# Binder notes: a 75-residue minibinder against a MOSC domain-containing protein

The target is a MOSC domain-containing protein from Campylobacterota; the sequence shown may be one domain of it. Every structure and binding outcome on this page is computed, and nothing has been measured in a lab.

Target sequence: MSIKARVLSLFISVNDENKRVQKEKLELDVNGVVDDKFYAKNPNRLILITSTDAYSMAKDSGIELEYGSLGENILIDNNINDLTIGSQFKIGDLVFEITQNCTLCKGLSNIDPKLPDILKYDRGIFAKAVGNGLVKTDDSVII

Starting design: NDKELIEDFLYYLKAEKINDAVIDKLYDLAKKVKNEKLRDYMYNIADALAAGDMGKPSDEEVEEFRKELFKLAKQ

The predicted pose of the binder on its target:
Amino acid sequence: MSIKARVLSLFISVNDENKRVQKEKLELDVNGVVDDKFYAKNPNRLILITSTDAYSMAKDSGIELEYGSLGENILIDNNINDLTIGSQFKIGDLVFEITQNCTLCKGLSNIDPKLPDILKYDRGIFAKAVGNGLVKTDDSVII
Amino acid sequence: NDKELIEDFLYYLKAEKINDAVIDKLYDLAKKVKNEKLRDYMYNIADALAAGDMGKPSDEEVEEFRKELFKLAKQ
């Protein structure tokens, strides 16, 4: 096993307007992120993990985004999007399993009309937690 | 049956305002579908609405969803 990335920031979505709330830790279980709007909704899209690469790609195209604005629950400092569906990895002590690639980005055109094409394959990955646990800022992503 | 679940799903997609209560109905309907591909498609629509990745669909877009939903239901 090796450390591939670290957790930089953590977020949940609240209310009808998808207000982004930054957290120092997330409580997770098999149904997703506790207190997140998407908790227990779609079992294949419970936890969105995005890397700083997505933000760098937007910036390279002249689009400055605040962290959290791509909808991620977990922002990491290195890309792990090449993991296949069903692959497992750890963040801190908690095991995750890849459930889906995040490939549909049409709503990102509300931020900038170029953004859906820029991030078509690079917005992030969806995962589910295998068990209950916490994820904290600065936790290691271990593969 | 899947036909009734699809018709109810389309009814809620046509709601005048699609707020979280309406979107929760969409999730509840998708959850009841046993056909995996149909369920995943319905979930993806609900997710897109909930995330703000899609706005209230036009009548034309709802009809496109209807065609695809019933196509998936036949598999």

## The starting design and how it sits

The binder is a small helical protein. In the model, its second and third helices and the loop after the third face the target. Most of the target surface they meet is loop, rich in polar and positively charged residues: Asn15 to Asn18, Lys37 to Arg45, and Arg123.

On helix 2, binder Asp20 pairs with target Lys37 and meets target Asp16, a neighbor of like charge. Binder Asp24 pairs with target Lys41, and binder Tyr27 lies against that same lysine. On helix 3, binder Tyr43 and Asp47 cover target Asn42, while binder Ala50 and Ala51 sit close to target Phe38. In the loop, binder Asp53 pairs with target Arg123.

Each candidate below is compared with the reference, meaning the best design so far. An edit is carried forward only when its candidate becomes the new reference.

## Asp24 to Glu with Asn44 to Lys

The first candidate changes two helical positions. Binder Asp24 forms a salt bridge with target Lys41. Binder Asn44, on helix 3, only grazes target Asn42, Arg45 and Gln100.

Computed Asp24 to Glu plus Asn44 to Lys against the reference: negative for binding. The starting design stays the reference. The model gives no reliable placement for this candidate, so its new contacts can't be read. One possible reason is that Lys44 brings positive charge near target Arg45, but the two edits can't be separated.

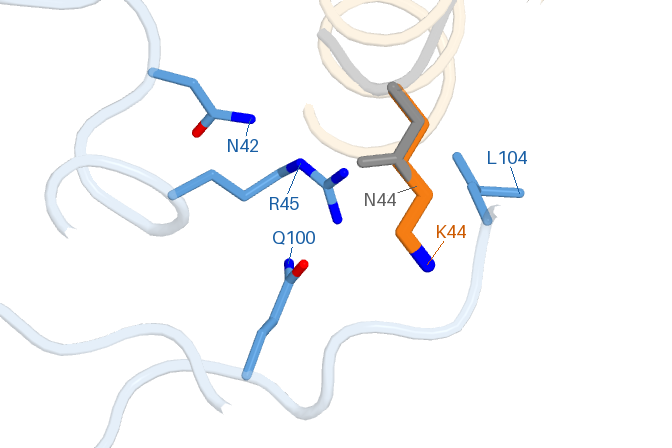
Asn44 to Lys, old side chain gray and new one orange, with target Asn42, Arg45, Gln100 and Leu104 in blue. In every panel, a dashed line is a polar contact in that particular model; the text counts only contacts that most of the models share.

## Asp40 to Asn

Binder Asp40, on helix 3, sits at the edge of the interface, with only slight contact to target Asn44.

Following Asp40 to Asn, the target is predicted to be bound about as well as by the reference, which stays unchanged. The new Asn40 hydrogen-bonds to target Asn44. That extra bond probably counts for little at such a marginal position.

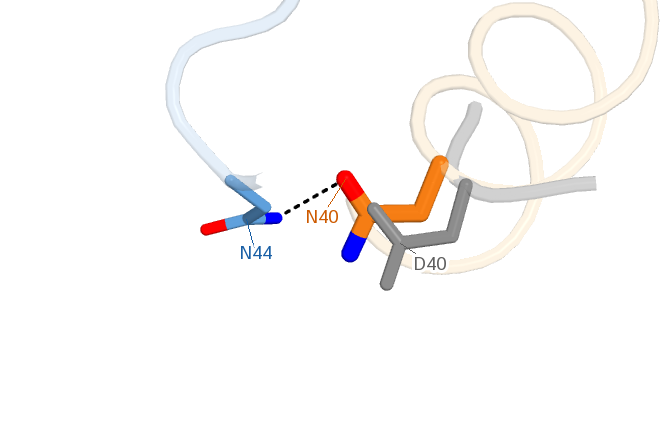
Asp40 to Asn, beside target Asn44.

## Tyr43 to Leu with Asp47 to Ser

Both positions are on helix 3, over the same stretch of target loop. Binder Tyr43 lies against target Asn42 and Pro43. Binder Asp47 hydrogen-bonds to target Asn42 and forms a salt bridge with target Arg45.

Once both edits are in the sequence, predicted affinity is much higher, and this candidate becomes the reference. Leu43 still covers target Asn42 and now hydrogen-bonds to it through its own backbone. Ser47 keeps a hydrogen bond to target Asn42 but gives up the salt bridge. Elsewhere, binder Lys31 reaches the backbone of target Ala40, binder Asn44 hydrogen-bonds to target Asn42, and binder Ala48 touches target Leu104. The smaller side chains may let helix 3 settle better against the loop, though the gain belongs to the pair.

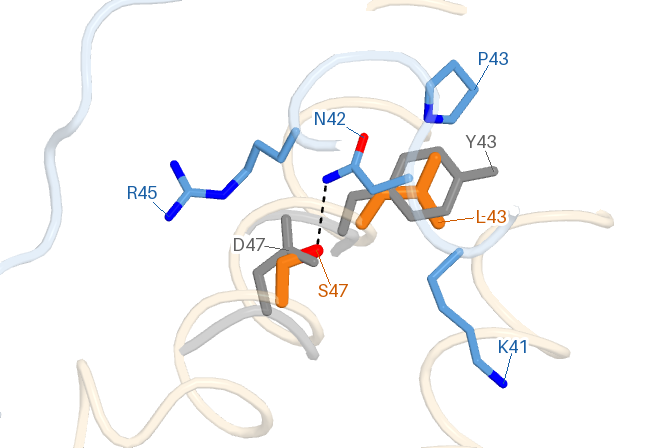
Tyr43 to Leu and Asp47 to Ser, with target Lys41, Asn42, Pro43 and Arg45.

## Tyr27 to Ile with Ala51 to Ile

Binder Tyr27, on helix 2, lies against target Lys41. Binder Ala51, near the end of helix 3, touches target Phe38 and hydrogen-bonds through its backbone to target Asn18.

According to the structural model, the pair strongly decreases binding to the target, and the reference stands. No dependable pose emerges, so the new contacts are unknown. Ile27 lacks the aromatic ring that covered the lysine, and Ile51 adds bulk where alanine was snug. Either could be to blame.

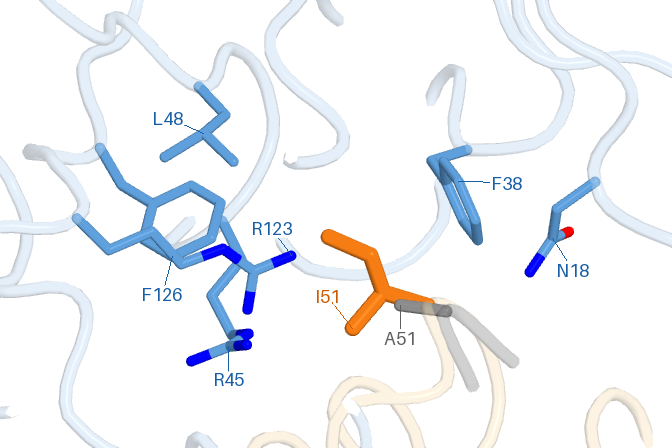
Ala51 to Ile, with target Asn18, Phe38, Arg45, Leu48, Arg123 and Phe126.

## Asn44 to Gln

In the current reference, binder Asn44 hydrogen-bonds to target Asn42. This edit keeps the amide group and lengthens the side chain.

Computed Asn44 to Gln against the reference: strongly negative for binding. The edit is dropped. Gln44 has only loose contact with target Asn42, Arg45, Gln100 and Leu104, and the hydrogen bond is gone. The longer side chain probably places its amide less well.

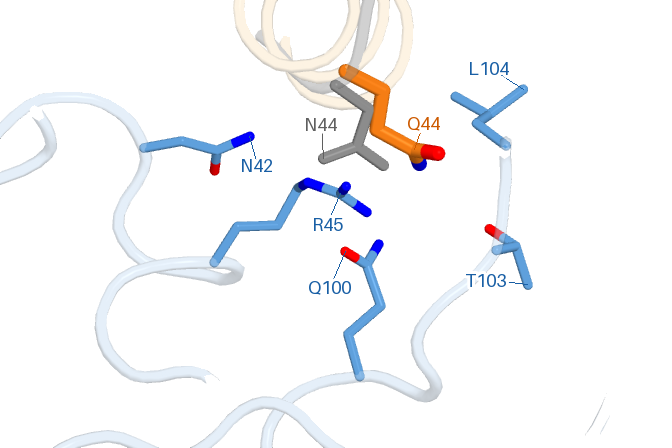
Asn44 to Gln, with target Asn42, Arg45, Gln100, Thr103 and Leu104.

## Leu26 to Met

Binder Leu26 is on helix 2 but has no lasting contact with the target, so any effect of this edit has to be indirect.

Following Leu26 to Met, the target is predicted to be bound better than by the reference, and the edit is carried forward. Met26 doesn't touch the target either. Around it, binder Asp20 now hydrogen-bonds to target Asp16 through both its backbone and its side chain, and binder Asp53 rests against target Cys105, while binder Ala48 loses target Leu104. A small shift in how the helices sit could explain this, but the contacts don't prove it.

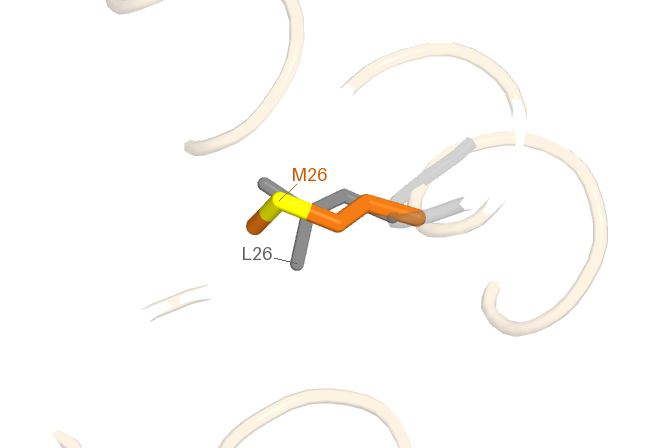
Leu26 to Met, with no target residue close enough to be drawn.

## Asn44 to His

Binder Asn44 now hydrogen-bonds to both target Asn42 and target Gln100. Histidine is also polar, but it is bulkier and carries a ring.

Once Asn44 to His is in the sequence, predicted affinity is lower, and the reference is kept. His44 makes only glancing contact with target Asn42, Arg45, Gln100 and Leu104, and both hydrogen bonds are lost. Binder Lys31 moves against target Lys41, and binder Asp53 leaves target Cys105. As with glutamine, a polar group alone doesn't seem enough; its size and shape appear to matter.

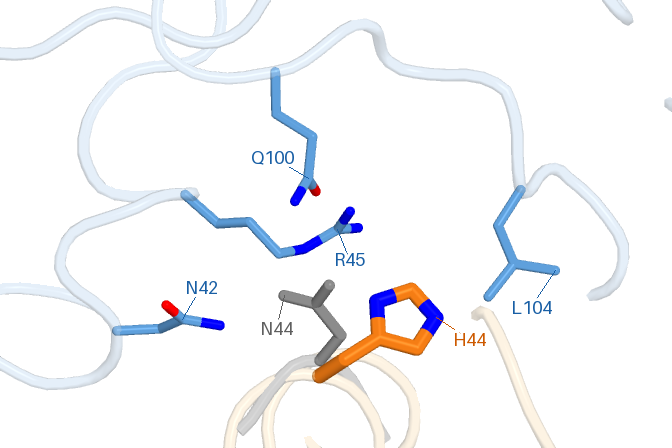
Asn44 to His, with target Asn42, Arg45, Gln100 and Leu104.

## Ala50 to Lys

Binder Ala50 is on helix 3, close against target Phe38. Its backbone hydrogen-bonds to target Asn18 and Lys37.

According to the structural model, Ala50 to Lys strongly decreases binding to the target, and it isn't kept. Lys50 lies against target Lys37 and Phe38 and keeps the backbone bond to Lys37, but loses the one to Asn18. Binder Asp20 also loses its salt bridge with target Lys37. A long, positively charged side chain likely fits poorly in a tight spot beside a target lysine.

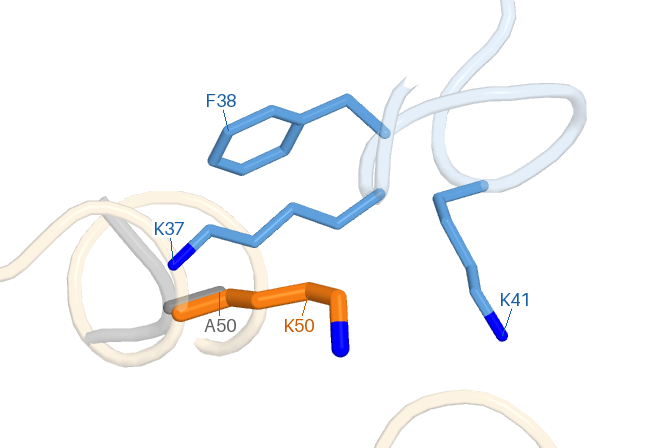
Ala50 to Lys, with target Lys37, Phe38 and Lys41.

## Lys31 to Gln

Binder Lys31, on helix 2, hydrogen-bonds through its side chain to the backbone of target Ala40.

Computed Lys31 to Gln against the reference: negative for binding. The reference is unchanged. Gln31 bonds to the backbone of target Lys41 instead, so one hydrogen bond replaces another. The contacts alone don't explain the loss.

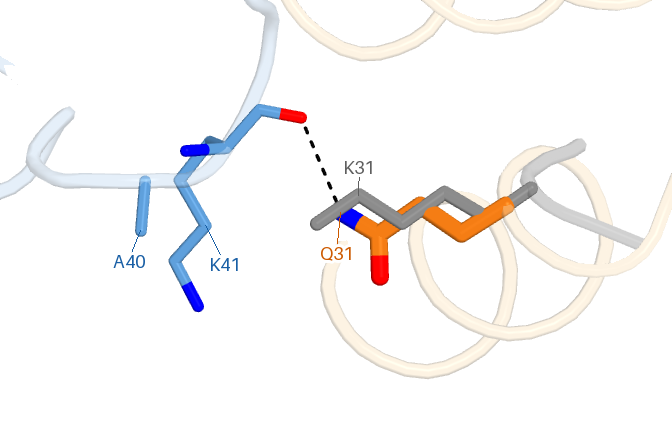
Lys31 to Gln, with target Ala40 and Lys41.

## Ala50 to Lys with Asp53 to Ser

This candidate puts Lys50 together with an edit in the loop. Binder Ala50 has the close contacts described above. Binder Asp53 forms salt bridges with target Arg45 and Arg123 and rests against target Cys105.

Following these two edits, the target is predicted to be bound far worse than by the reference, which stays in place. The pose is too uncertain to read contacts from. Lys50 is costly by itself, and Ser53 has no charge to pair with the arginines, but how much the serine adds is unclear.

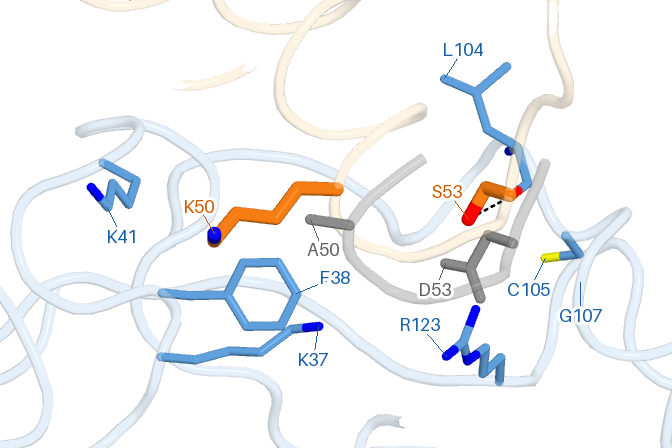
Ala50 to Lys and Asp53 to Ser, with target Lys37, Phe38, Lys41, Leu104, Cys105, Gly107 and Arg123.

## Asp20 to Asn with Lys31 to Arg

Binder Asp20 hydrogen-bonds to target Asp16, despite the like charge, and forms a salt bridge with target Lys37. Binder Lys31 holds the backbone of target Ala40.

Once both edits are in the sequence, predicted affinity is lower, and neither is adopted. Asn20 hydrogen-bonds to target Asp16 and Lys37, and Arg31 reaches the backbones of target Ala40 and Lys41. Hydrogen bonding therefore looks well preserved. What disappears is the charge pairing with Lys37, a plausible but unisolated cause, along with binder Asp53's contact with target Cys105.

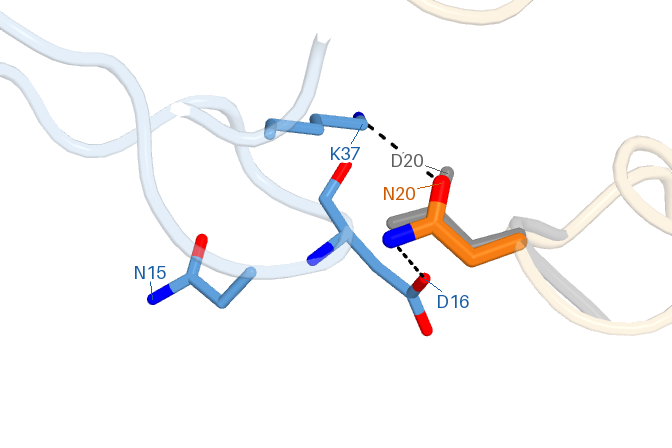
Asp20 to Asn, with target Asn15, Asp16 and Lys37.

## Asn19 to Tyr with Asp20 to His

Binder Asn19, in the loop before helix 2, only brushes target Asp16. Its neighbor Asp20 has the bonds to target Asp16 and Lys37 just described.

According to the structural model, this pair strongly decreases binding to the target, and the reference holds. Tyr19 finds no stable contact. His20 still hydrogen-bonds to target Asp16 but loses the salt bridge with target Lys37. That loss may contribute, though the bulky Tyr19 can't be ruled out.

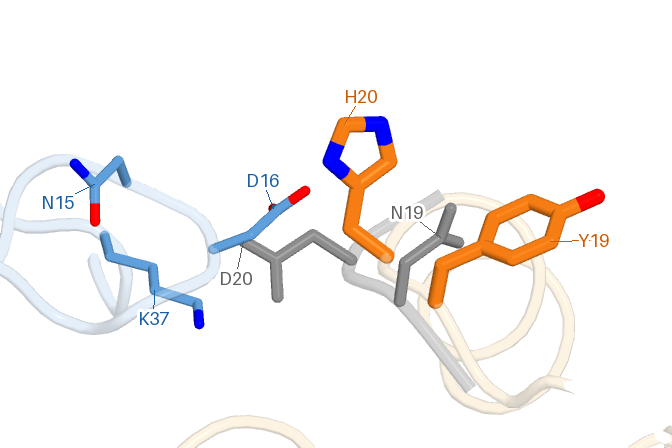
Asn19 to Tyr and Asp20 to His, with target Asn15, Asp16 and Lys37.

## Asn44 to Tyr with Ala50 to Ile

Both edits enlarge side chains on helix 3. Binder Asn44 hydrogen-bonds to target Asn42 and Gln100; binder Ala50 sits against target Phe38.

Computed Asn44 to Tyr plus Ala50 to Ile against the reference: strongly negative for binding. Neither edit is kept. Tyr44 lies against target Arg45 and Leu104 without the old hydrogen bonds. Ile50 touches target Lys37 and Phe38 but loses its backbone bond to Lys37, and binder Asp20 loses its hydrogen bonds to target Asp16. The added bulk may push the helices out of place, with the blame shared between the two edits.

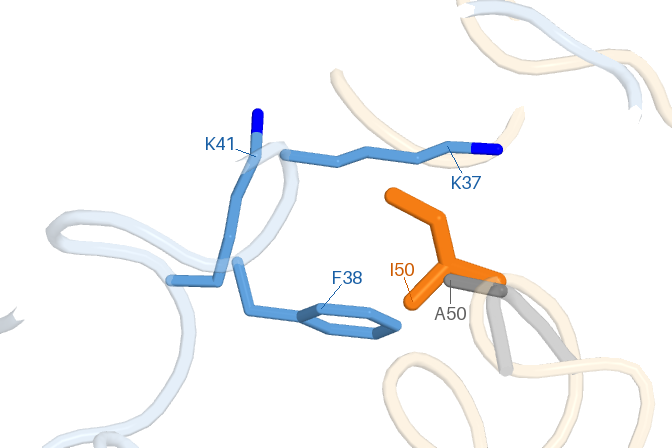
Ala50 to Ile, with target Lys37, Phe38 and Lys41.

## Asp53 to Glu

Binder Asp53 pairs with target Arg45 and Arg123. Glutamate has the same charge on a longer side chain.

Following Asp53 to Glu, the target is predicted to be bound about as well as by the reference, which remains as it was. Glu53 keeps both salt bridges but leaves target Cys105, while binder Ser47 moves against target Arg45. Keeping the negative charge probably matters more here than exact length.

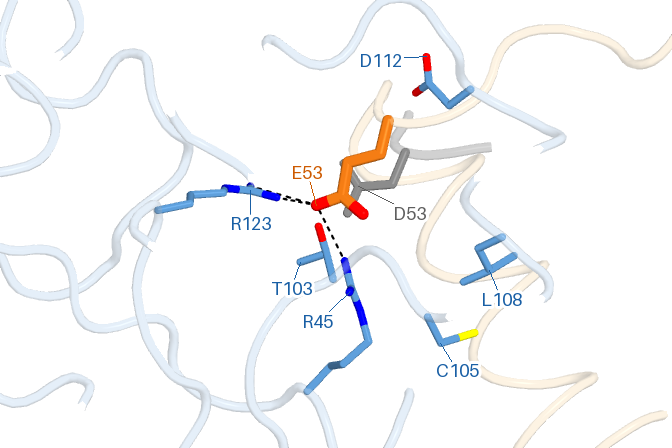
Asp53 to Glu, with target Arg45, Thr103, Cys105, Leu108, Asp112 and Arg123.

## Asp53 to Ile

The same loop position now receives a greasy, uncharged side chain in place of the aspartate that pairs with target Arg45 and Arg123.

Once Asp53 to Ile is in the sequence, predicted affinity is lower, and the edit is dropped. Ile53 touches target Leu104 and forms a backbone hydrogen bond with target Gly107, but both salt bridges vanish. Binder Asn44 also loses target Gln100. Greasy contact seems a poor substitute for charge beside two arginines.

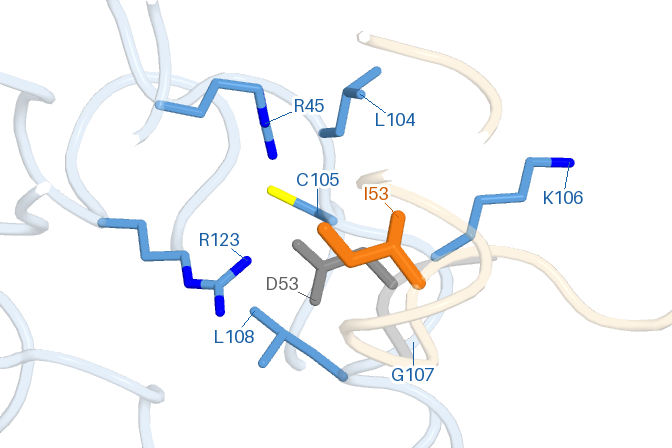
Asp53 to Ile, with target Arg45, Leu104, Cys105, Lys106, Gly107, Leu108 and Arg123.

## Asp20 to Gly with Asp53 to Tyr

This candidate replaces two acidic residues at once: binder Asp20, which pairs with target Lys37, and binder Asp53, which pairs with target Arg45 and Arg123.

According to the structural model, the two edits strongly decrease binding to the target, and the reference stays. Gly20 keeps only a backbone hydrogen bond to target Asp16. Tyr53 hydrogen-bonds to target Arg123 and lies against it, and bonds to the backbone of target Gly107. Losing negative charge at both sites is a likely cause, with the shares unknown.

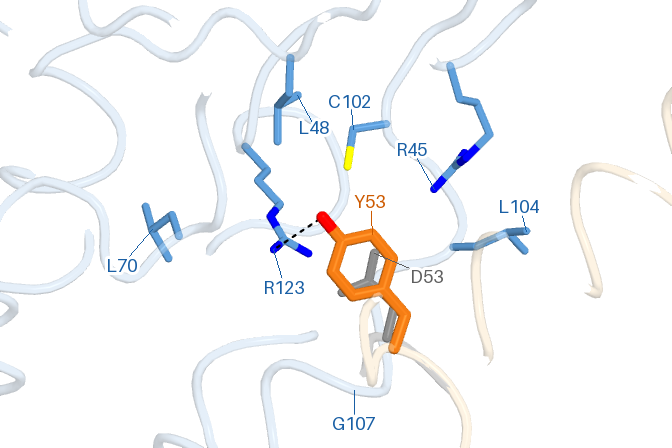
Asp53 to Tyr, with target Arg45, Leu48, Leu70, Cys102, Leu104, Gly107 and Arg123.

## Tyr27 to Lys with Asp40 to Ser

Binder Tyr27 lies against target Lys41, and binder Asp40 barely meets target Asn44.

Computed Tyr27 to Lys plus Asp40 to Ser against the reference: strongly negative for binding. The reference is kept. No trustworthy pose is available. Lys27 would lose the aromatic ring and set like charge near target Lys41, a reasonable suspect, but the pair doesn't isolate it.

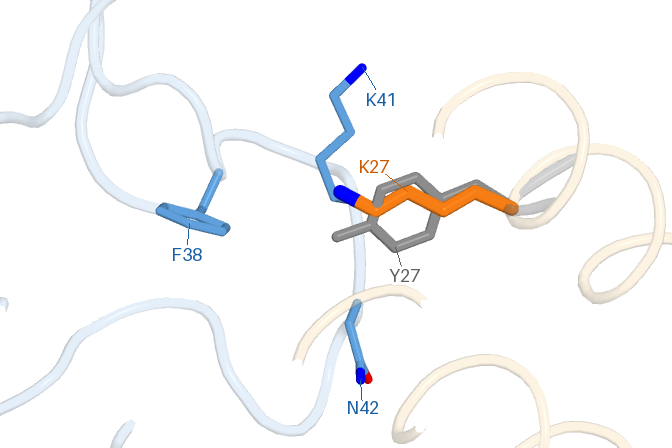
Tyr27 to Lys, laid onto the earlier design's pose, with target Phe38, Lys41 and Asn42.

## The best design

The overall best carries Tyr43 to Leu, Asp47 to Ser and Leu26 to Met, and is predicted to bind far better than the starting design.

Final design: NDKELIEDFLYYLKAEKINDAVIDKMYDLAKKVKNEKLRDYMLNIASALAAGDMGKPSDEEVEEFRKELFKLAKQ

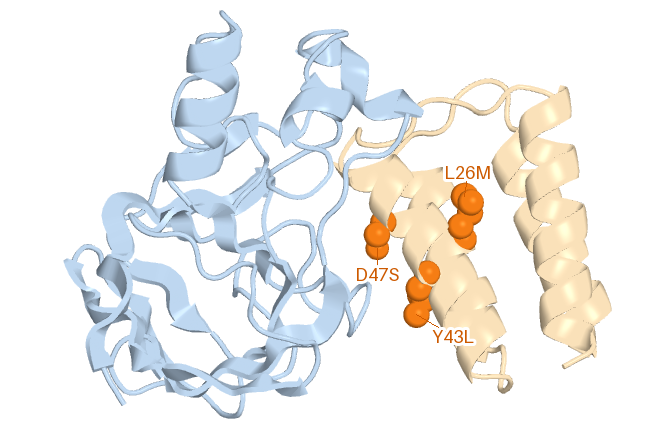
The whole final complex, target pale blue and binder pale orange, with the side chains that differ from the start as orange spheres.

## What this target wants from a binder

The predictions favor acidic side chains facing the target's basic residues. At position 53, aspartate and glutamate do equally well beside target Arg45 and Arg123, while isoleucine does worse. Serine and tyrosine also appear in losing candidates, but only alongside other edits. Aspartate is favored at position 20 near target Lys37, though it was never tested alone. Asp24 pairs with target Lys41, and its only replacement came in a losing pair.

Helix 3 needs a close fit. Position 44 favors asparagine, whose hydrogen bonds are lost with either glutamine or histidine. Position 50 favors alanine: lysine alone is very costly, and isoleucine fails in a pair. Ala51 probably needs to stay small too, on weaker evidence. Leu43 and Ser47 work well together over target Asn42, but their separate contributions are unknown.

On helix 2, Lys31 is favored over glutamine for reasons the contacts don't show. Tyr27 is best left aromatic over target Lys41, with the caution that both replacements came in pairs. Position 40 is more forgiving, at least toward asparagine. Leu26 to Met shows that a residue without target contact can still matter.

The things to avoid are bulk against target Phe38, lost negative charge near the target's lysines and arginines, and the assumption that a similar polar group will keep the same hydrogen bonds.